Engineer: The target is p24, with the sequence: MLTATALLLIGTFTSQPGESMDQFVTRVAPEAMAYTAQNNAEVCGAIGDDAGVLTLVLTTDSSSMECKVSKVRGKFTGLIFHTHTHKGNEGWANADLAHPGYLATPKKLLWQNQNKMRKLVDY

The starting antibody Fv, numbered sequentially along its heavy chain (HC) and light chain (LC), is: VH: QITLKESGPTLVKPTQTLTLTCTFSGFSLSFSRVTVSWIRQPPGKALEWLALIGRRNVKHNNPSLKSRLTVTKDTSKNQVVLTMTNMDPVDTATYYCARNGFFDTLGYWGQGTLVTVSS VL: DIQMTQSPSSLSTSVGDRVTITCRASQGIDDLLAWYQQKPGKAPKLLIYEAKYLQSGVASRFSGSGSGTDFTFTISSLQPEDVATYFCQQAQERPGTFGQGTKLEIK

Co-folded model of the target and the binder:
């Protein structure tokens, strides 16, 4: 019955000078995961490029099962970010994403597309 | 209790199209996160992953089988359907459906159905 | 495709023995590897995921280790009910490819 009808802004983040995409997401992911852990809610965003500065506007639908990316600052890079709540093997792999991007879980930070995954951090 | 069950013909002639249905109970395909895979196993040989269908109807077919495979989902019937065209005797195998878990591991499997392709 | 090569292809040993099966990937797959048990006429059963974590309900005598390209599956003390074929599967890249299997028998 309940739908994700209200967008809640969690934060807006930009890259530091010299940060790669992986470094930027690695720095931001713990803040997103802190929200997810505290609220049992997925957090997501589209990664943008604003005149050479990477951006990530993090929002939530307050759902433990989905998060719709709705905003990007700057030009969309084609990469998304989202978090998963803590679930065992019942969680789906990131192969279901329509776009490549990053996934933060309680245990890992990953890069992924429809075909392949790459681990960045083990927490 | 999560269960999956394959159904369809057990004998198919060369060149015919195989259609298999996977029926689920104990969970709903309408959940946005559910991914289902089809896997086959020729007698005495390795498992071969065929195709999957996931959330938002994202699909992925094994490229070695080119466009022979079509996978669809019918959430109202809680079913996933595999169609495989131009069957050949080398396609004789037990066909399984399975529910993908984290990292595409396969934690829930159907019992399998043997499909024999011969004239 | 990432090729998965298992060794040995078959193994015959005694109840109580330590069993070791290896799996090698044709390229690095981090720790994204699963082990399955398959008994005759049955579907595979997931035992281990992410190279080393036991699936819920799986006996502690089963274990796994490795990362990168070389992986090991171990049964610390073989039981009669462990007679089966064992498969590895890489889960880093689609299509998720399986090893050819190791048939385990009791002498």
């Amino acid at each position: 019955m309940l739908t994700a009808t209200a967008l809640l802004l969690i934060g807006t983040f930009t890259s530091q000078p010299g940060e790669s995409m992986d470094q930027f997401v690695t720095r931001v992911a713990p803040e997103a995961m802190a929200y997810t852990a505290q609220n049992n809610a997925e957090v997501c965003g589209a990664i943008g490029d604003d005149a050479g500065v990477l951006t990530l506007v993090l929002t939530t639908d307050s759902s433990s099962m989905e998060c719709k990316v709705s905003k990007v600052r700057g030009k969309f890079t084609g990469l998304i970010f989202h978090t998963h709540t803590h679930k065992g093997n019942e969680g789906w792999a990131n192969a279901d994403l329509a776009h490549p991007g990053y996934l933060a879980t309680p245990k890992k930070l990953l890069w992924q597309n429809q075909n392949k995954m790459r681990k960045l951090v083990d927490y | 209790q999560i269960t999956l069950k394959e159904s369809g013909p057990t004998l198919v002639k060369p060149t015919q199209t195989l259609t298999l249905t996977c029926t689920f109970s104990g969970f709903s395909l309408s959940f946005s996160r559910v991914t289902v895979s089809w896997i086959r196993q020729p007698p005495g040989k390795a498992l071969e992953w065929l195709a999957l269908i996931g959330r938002r109807n994202v699909k992925h077919n094994n490229p070695s089988l080119k466009s022979r495979l079509t996978v669809t989902k019918d959430t109202s019937k809680n079913q996933v359907v595999l169609t495989m065209t131009n069957m050949d005797p080398v396609d004789t195998a037990t066909y399984y459906c399975a529910r993908n878990g984290f990292f595409d591991t396969l934690g829930y499997w159907g019992q399998g159905t043997l499909v024999t392709v011969s004239s | 495709d990432i090729q998965m090569t298992q060794s040995p292809s078959s193994l015959s040993t005694s109840v109580g023995d330590r069993v070791t099966i290896t799996c090698r990937a044709s390229q690095g797959i981090d720790d994204l590897l699963a082990w399955y048990q398959q008994k005759p006429g049955k579907a595979p059963k997931l035992l281990i995921y992410e190279a080393k974590y036991l699936q819920s309900g799986v006996a502690s005598r089963f274990s796994g280790s490795g990362s990168g390209t070389d992986f090991t599956f171990t049964i610390s003390s073989l039981q009669p009910e462990d007679v089966a074929t064992y498969f590895c599967q890489q889960a880093q890249e689609r299509p998720g490819t399986f090893g050819q299997g190791t048939k385990l028998e009791i002498k």

Analyst: Every structure and binding outcome here is computed rather than measured.

Engineer: HC Gly54 grazes target Asp96, and HC Arg55 grazes target Met65 and Asp96. Is complex formation favoured or disfavoured by HC G54K/R55M?

Analyst: Disfavoured, by prediction. No reliable pose emerges, and such light contacts do not explain the loss. The starting design remains the baseline.

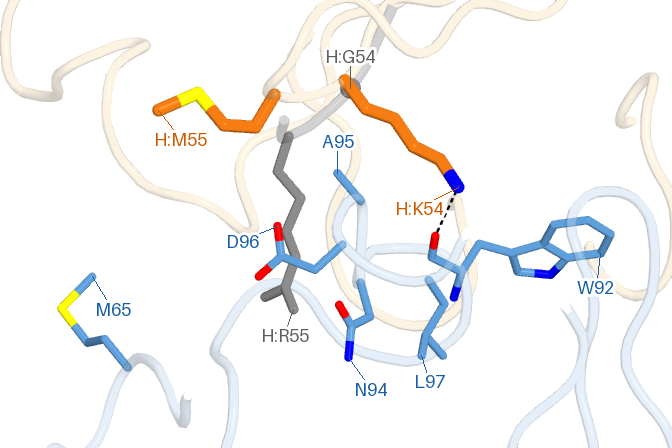
HC G54K/R55M near target Met65, Trp92 and Asp96, with old side chains gray, new ones orange and target residues blue. Each close-up shows one of several predicted models, with close polar atoms joined by dashes; the description keeps to bonds found in a majority of the models.

Engineer: HC Arg99 forms a salt bridge with target Glu90. LC Arg94 hydrogen-bonds to the backbone of target Ala95, Gln114 and Asn115. Does HC R99S with LC R94Y improve recognition?

Analyst: No, predicted recognition worsens sharply, with no dependable pose. Losing the salt bridge may contribute, but the two mutations cannot be separated.

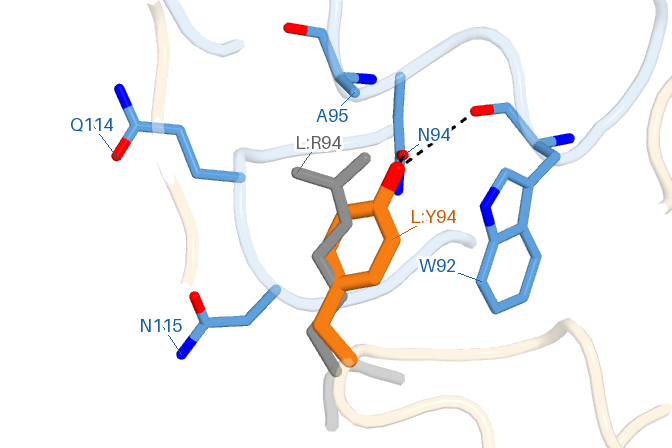
LC R94Y near target Ala95, Gln114 and Asn115.

Engineer: LC Asp31 forms a salt bridge with target Lys119, while LC Glu93 brushes target Asn115 and Lys116. Is LC D31K/E93P a favourable change?

Analyst: No, it is predicted to be highly unfavourable, and the antibody finds no clear placement. The new lysine probably repels target Lys119, and proline may distort its own loop.

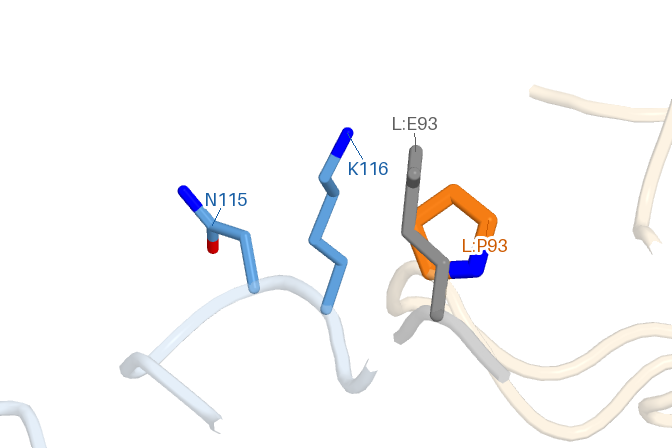
LC E93P beside target Asn115 and Lys116.

Engineer: HC Gly54 has only slight contact with target Asp96, as HC Tyr108 does with target Glu90. Does HC G54Y/Y108R improve binding?

Analyst: No, it makes predicted binding much worse, without a settled pose. Both large replacements for HC Gly54 accompany losses, so space may be tight there, though neither comes alone.

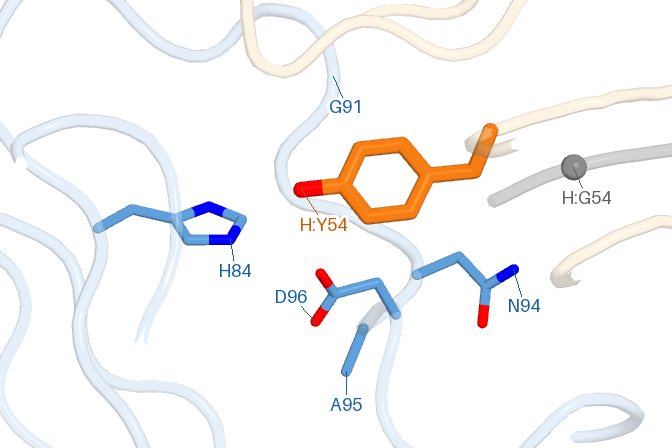
HC G54Y near target Asn94, Ala95 and Asp96.

Engineer: HC Thr35 hydrogen-bonds to target Asp96, and LC Gln55 has no lasting target contact. Is complex formation favoured by HC T35K with LC Q55L?

Analyst: It is disfavoured in the prediction, and the pose is uncertain. Lysine could complement the aspartate's charge, but may be too long for the space threonine occupies.

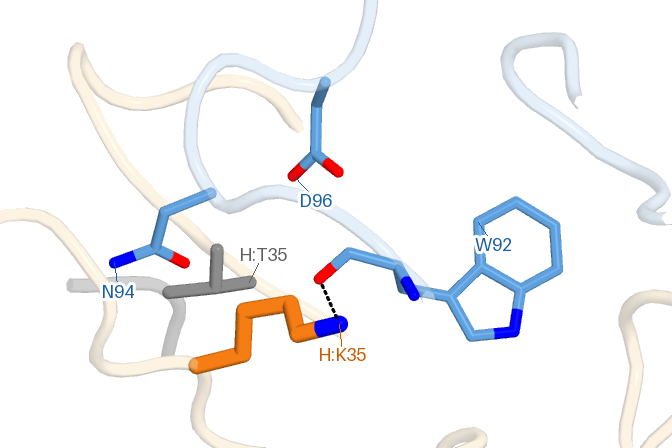
HC T35K near target Trp92, Asn94 and Asp96.

Engineer: HC Arg56 just reaches target Cys67, and LC Glu93 skims target Asn115 and Lys116. Does HC R56G with LC E93A confer better recognition?

Analyst: No, modelled recognition worsens, with no trustworthy pose. These marginal contacts leave the cause unclear.

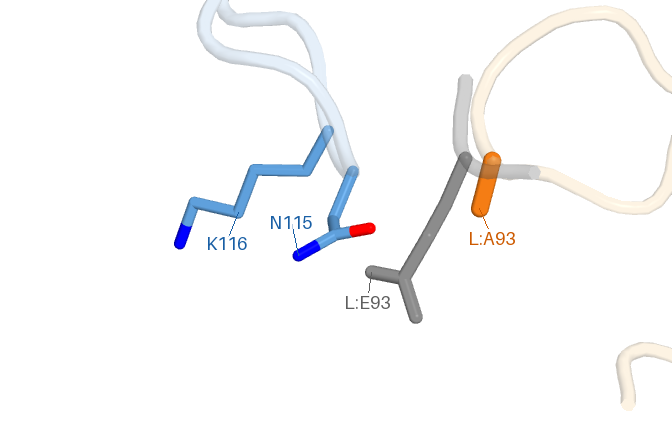
LC E93A beside target Asn115 and Lys116.

Engineer: HC Arg33 forms a salt bridge with target Glu42, hydrogen-bonds to target His84 and the Ser64 and Met65 backbone, and rests against target Met65 and Trp92. LC Asp30 has no persistent contact. Is HC R33H with LC D30G favourable?

Analyst: No, the prediction is unfavourable, and no convincing pose appears. Histidine is shorter and mostly uncharged, so it probably cannot sustain arginine's network.

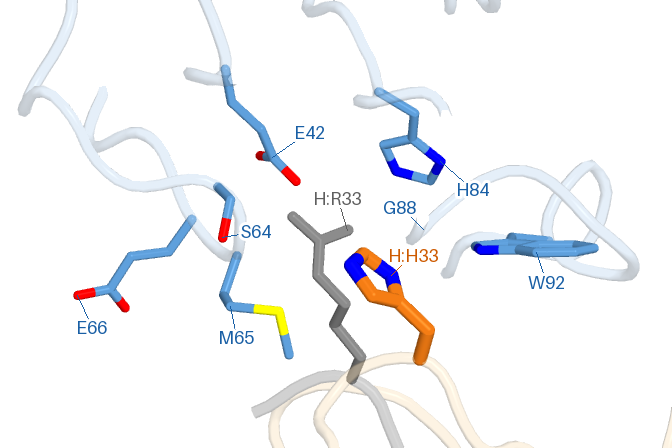
HC R33H among target Glu42, Met65, His84 and Trp92.

Engineer: HC His60 hydrogen-bonds to target Asn115, and HC Gly101 lightly meets target Gly91, Trp92 and Ala93. Does HC H60K/G101L improve binding?

Analyst: Yes, predicted binding improves, and this variant becomes the baseline. HC Lys60 keeps the hydrogen bond and also lies against target Gln114, while HC Leu101 only grazes target Asn89 and Gly91. Elsewhere, LC Leu32 gains packing with target Met117, LC Glu50 gains packing with target Lys108, and LC Tyr49 hydrogen-bonds to target Lys107. The pair may help both chains settle more closely.

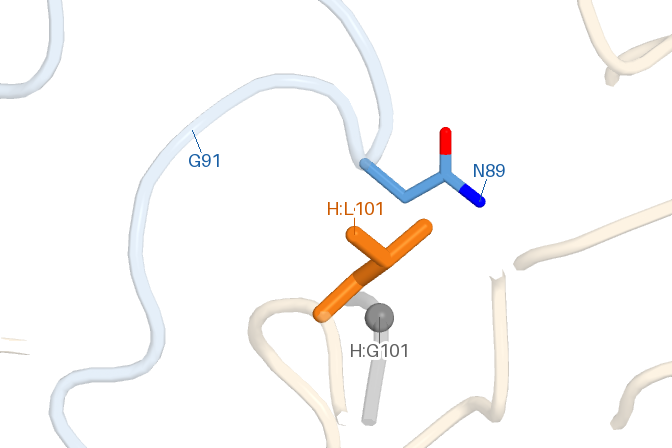
HC G101L beside target Asn89 and Gly91.

Engineer: HC Lys60 now contacts target Gln114 and Asn115. LC Gln92 leans on target Lys116 and bonds to the target Met117 backbone through both its backbone and side chain. Is complex formation favoured by HC K60Y with LC Q92Y?

Analyst: It is predicted to be disfavoured. HC Tyr60 hardly reaches target Asn115, LC Tyr92 keeps only the backbone bond, and LC Tyr49 loses its bond to target Lys107. The rings seem unable to place polar groups as the flexible side chains do.

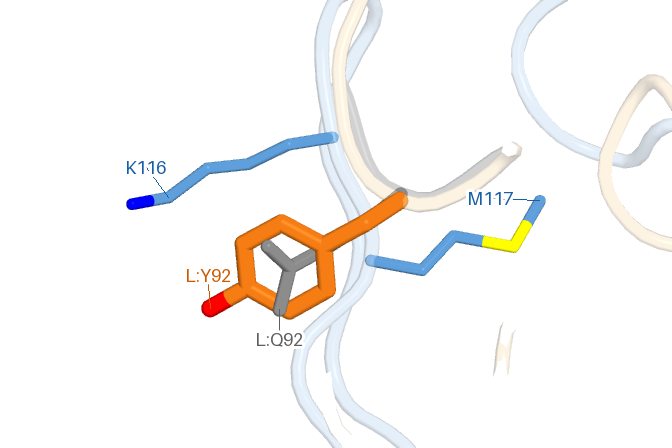
LC Q92Y beside target Lys116 and Met117.

Engineer: LC Leu32 sits against target Met117, and HC Lys60 engages target Gln114 and Asn115. Does LC L32K with the reversion HC K60H improve recognition?

Analyst: No, computed recognition is far poorer, with no reliable pose. The starting design accommodates HC His60, so I suspect LC Lys32, which puts a charge against methionine near the target's lysines. The reversion may also cost something.

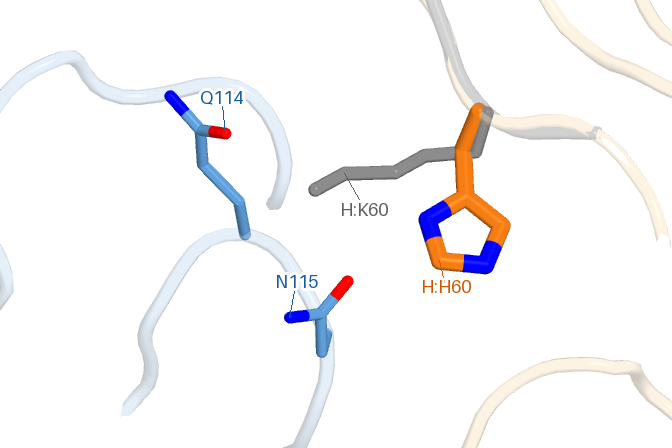
HC K60H near target Gln114 and Asn115, with the variant laid onto the earlier design's pose.

Engineer: LC Gln92 bonds twice to the target Met117 backbone, while LC Glu93 brushes target Asn115 and Lys116. Is LC Q92L/E93I a favourable change?

Analyst: No, it is strongly unfavourable in the model. LC Leu92 keeps the backbone bond and packs against target Met117, and LC Ile93 meets target Lys116. However, glutamine's side-chain bond disappears, as does one from LC Asp30 to the target Lys119 backbone. Added packing apparently cannot replace polar interactions along this strand.

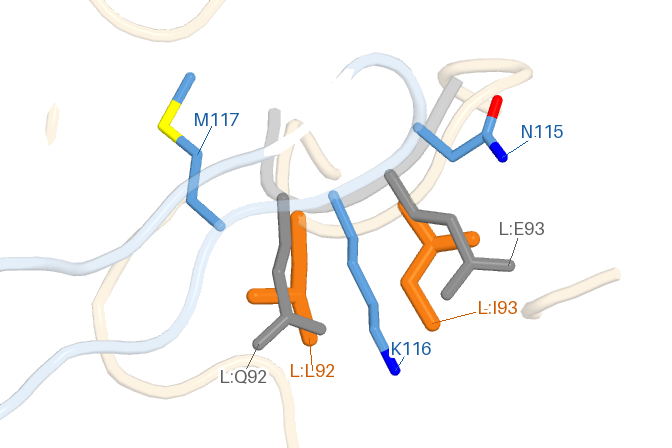
LC Q92L/E93I beside target Asn115, Lys116 and Met117.

Engineer: HC Phe103 rests on target Leu110 and Met117. LC Arg94 packs against target Gln114 and Asn115 and bonds to their backbone. Does HC F103L with LC R94F improve binding?

Analyst: Yes, modelled binding improves, and both mutations join the baseline. HC Leu103 retains both hydrophobic contacts, while LC Phe94 keeps just the backbone bond to target Asn115. HC Thr35 gains a backbone bond to target Gly91 and packing with target Ala93, and HC Leu101 meets target Glu90. The smaller leucine may let the heavy chain sit closer, though neither mutation is isolated.

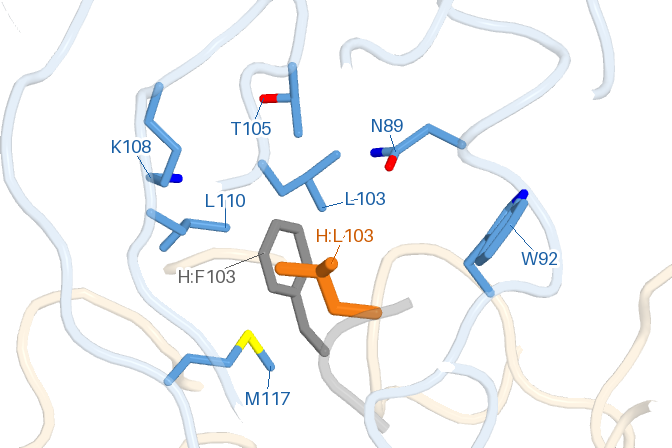
HC F103L near target Trp92, Leu110 and Met117.

Engineer: HC Asn100 skims target Gly91, Trp92 and Ala93, and LC Leu32 contacts target Met117. Is complex formation favoured by HC N100I with LC L32F?

Analyst: Favoured, by prediction, making this the new baseline. HC Ile100 packs against target Ala93, and LC Phe32 spans target Leu110, Met117, Arg118 and Lys119. HC Thr35 loses its bonds to target Gly91 and Asp96, and HC Leu101 its packing with target Glu90, but the broader nonpolar contact plausibly outweighs this.

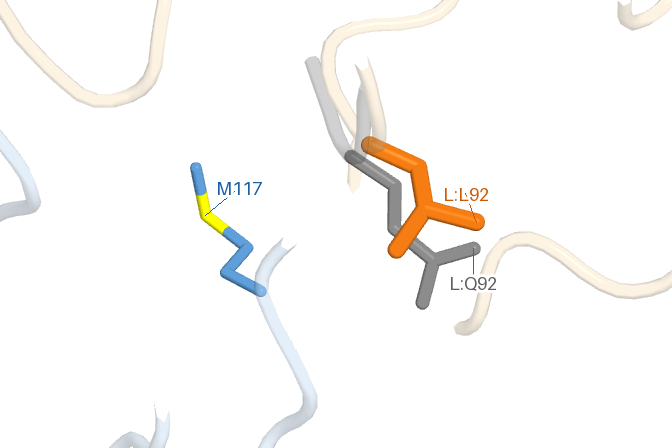
LC Q92L beside target Met117.

Engineer: One variant comes just before that last step, so its baseline still has HC Asn100 and LC Leu32. There, HC Thr35 bonds to target Gly91 and Asp96 and touches target Ala93, while LC Gln92 bonds twice to target Met117. Does HC T35P with LC Q92L improve recognition?

Analyst: No, predicted recognition falls steeply, without a dependable pose. Proline lacks a backbone NH and threonine's hydroxyl, and leucine again removes glutamine's amide, so lost hydrogen bonds may be responsible. Neither is kept, and the baseline going forward carries HC N100I and LC L32F.

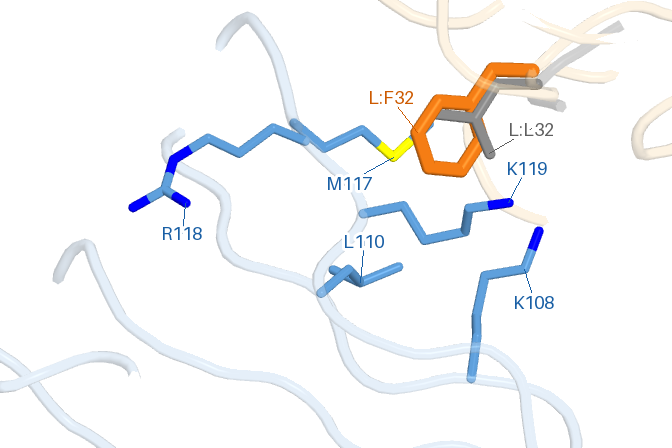
LC L32F among target Leu110, Met117, Arg118 and Lys119.

Engineer: HC Ile100 lies against target Ala93, and LC Tyr53 against target Lys107. Is HC I100R with LC Y53L favourable?

Analyst: No, it is predicted to be very unfavourable. The pose shifts, HC Arg100 only grazes target Glu90, Gly91 and Ala93, and LC Leu53 makes no stable contact. HC Leu103 also loses a backbone bond to target Trp92. A long, charged side chain may fit poorly here, and losing the tyrosine ring may add to the cost.

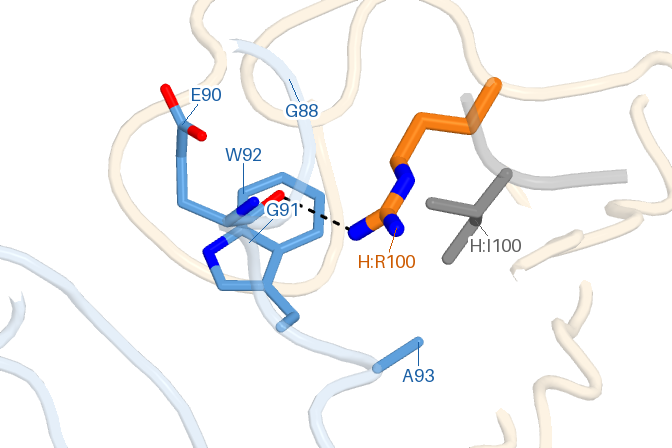
HC I100R near target Glu90, Gly91 and Ala93.

Engineer: HC Arg33 pairs with target Glu42, bonds to the backbone of target Met65 and Gly88, and rests on target Gly91 and Trp92. HC Arg55 touches target Asp96 and bonds to it through its own backbone. Does HC R33G/R55Q improve binding?

Analyst: No, it makes expected binding worse. HC Gln55 keeps the backbone bond and meets target Trp92, but HC Gly33 only brushes target Glu90, Gly91 and Trp92. Losing the HC Arg33 network is the likelier cause.

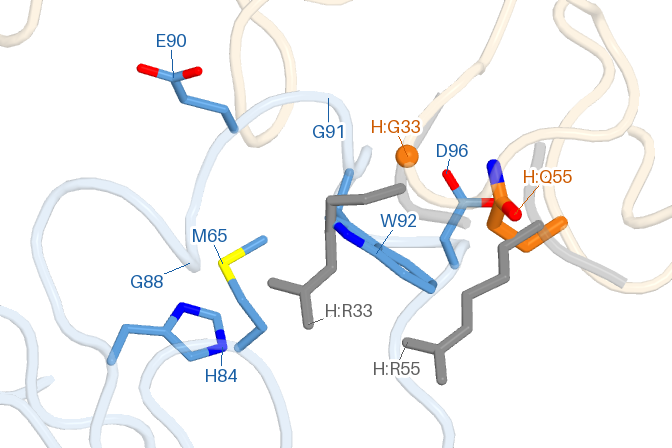
HC R33G/R55Q near target Met65, Gly91, Trp92 and Asp96.

Engineer: Which design is best overall?

Analyst: The one carrying HC H60K/N100I/G101L/F103L and LC L32F/R94F, predicted to bind far better than the start: VH: QITLKESGPTLVKPTQTLTLTCTFSGFSLSFSRVTVSWIRQPPGKALEWLALIGRRNVKKNNPSLKSRLTVTKDTSKNQVVLTMTNMDPVDTATYYCARILFLDTLGYWGQGTLVTVSS VL: DIQMTQSPSSLSTSVGDRVTITCRASQGIDDFLAWYQQKPGKAPKLLIYEAKYLQSGVASRFSGSGSGTDFTFTISSLQPEDVATYFCQQAQEFPGTFGQGTKLEIK

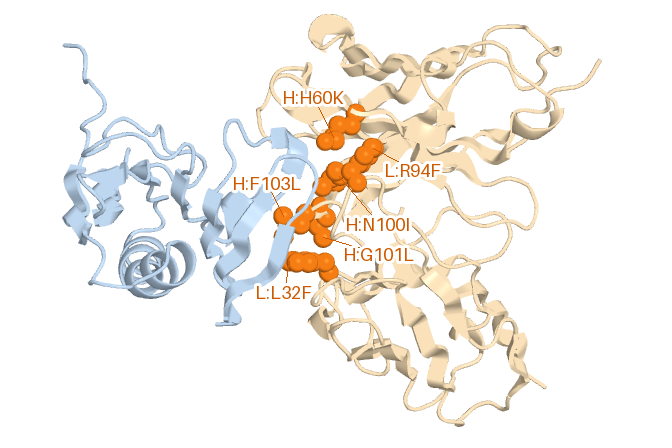
The whole final complex, with the target pale blue, the binder pale orange and side chains that differ from the start as orange spheres.

Engineer: What does this target want from a binder?

Analyst: The predictions favour nonpolar packing surrounded by polar anchors. The packing comes from an aromatic ring at LC 32 over target Leu110 and Met117, leucine at HC 103 against target Met117, and isoleucine at HC 100 on target Ala93. The anchors are HC Arg33 to target Glu42, HC Lys60 to target Asn115, LC Gln92 to the target Met117 backbone, and acidic LC Asp31 and Glu50 facing target Lys119 and Lys108. LC 94 keeps its backbone bond with either arginine or phenylalanine.

The predictions argue against lysine at LC 31 or 32, arginine at HC 100, bulk at HC 54, lysine or proline at HC 35, and replacing HC Arg33, LC Gln92 or LC Glu93. Because the mutations all come in pairs, each single-position preference remains an inference.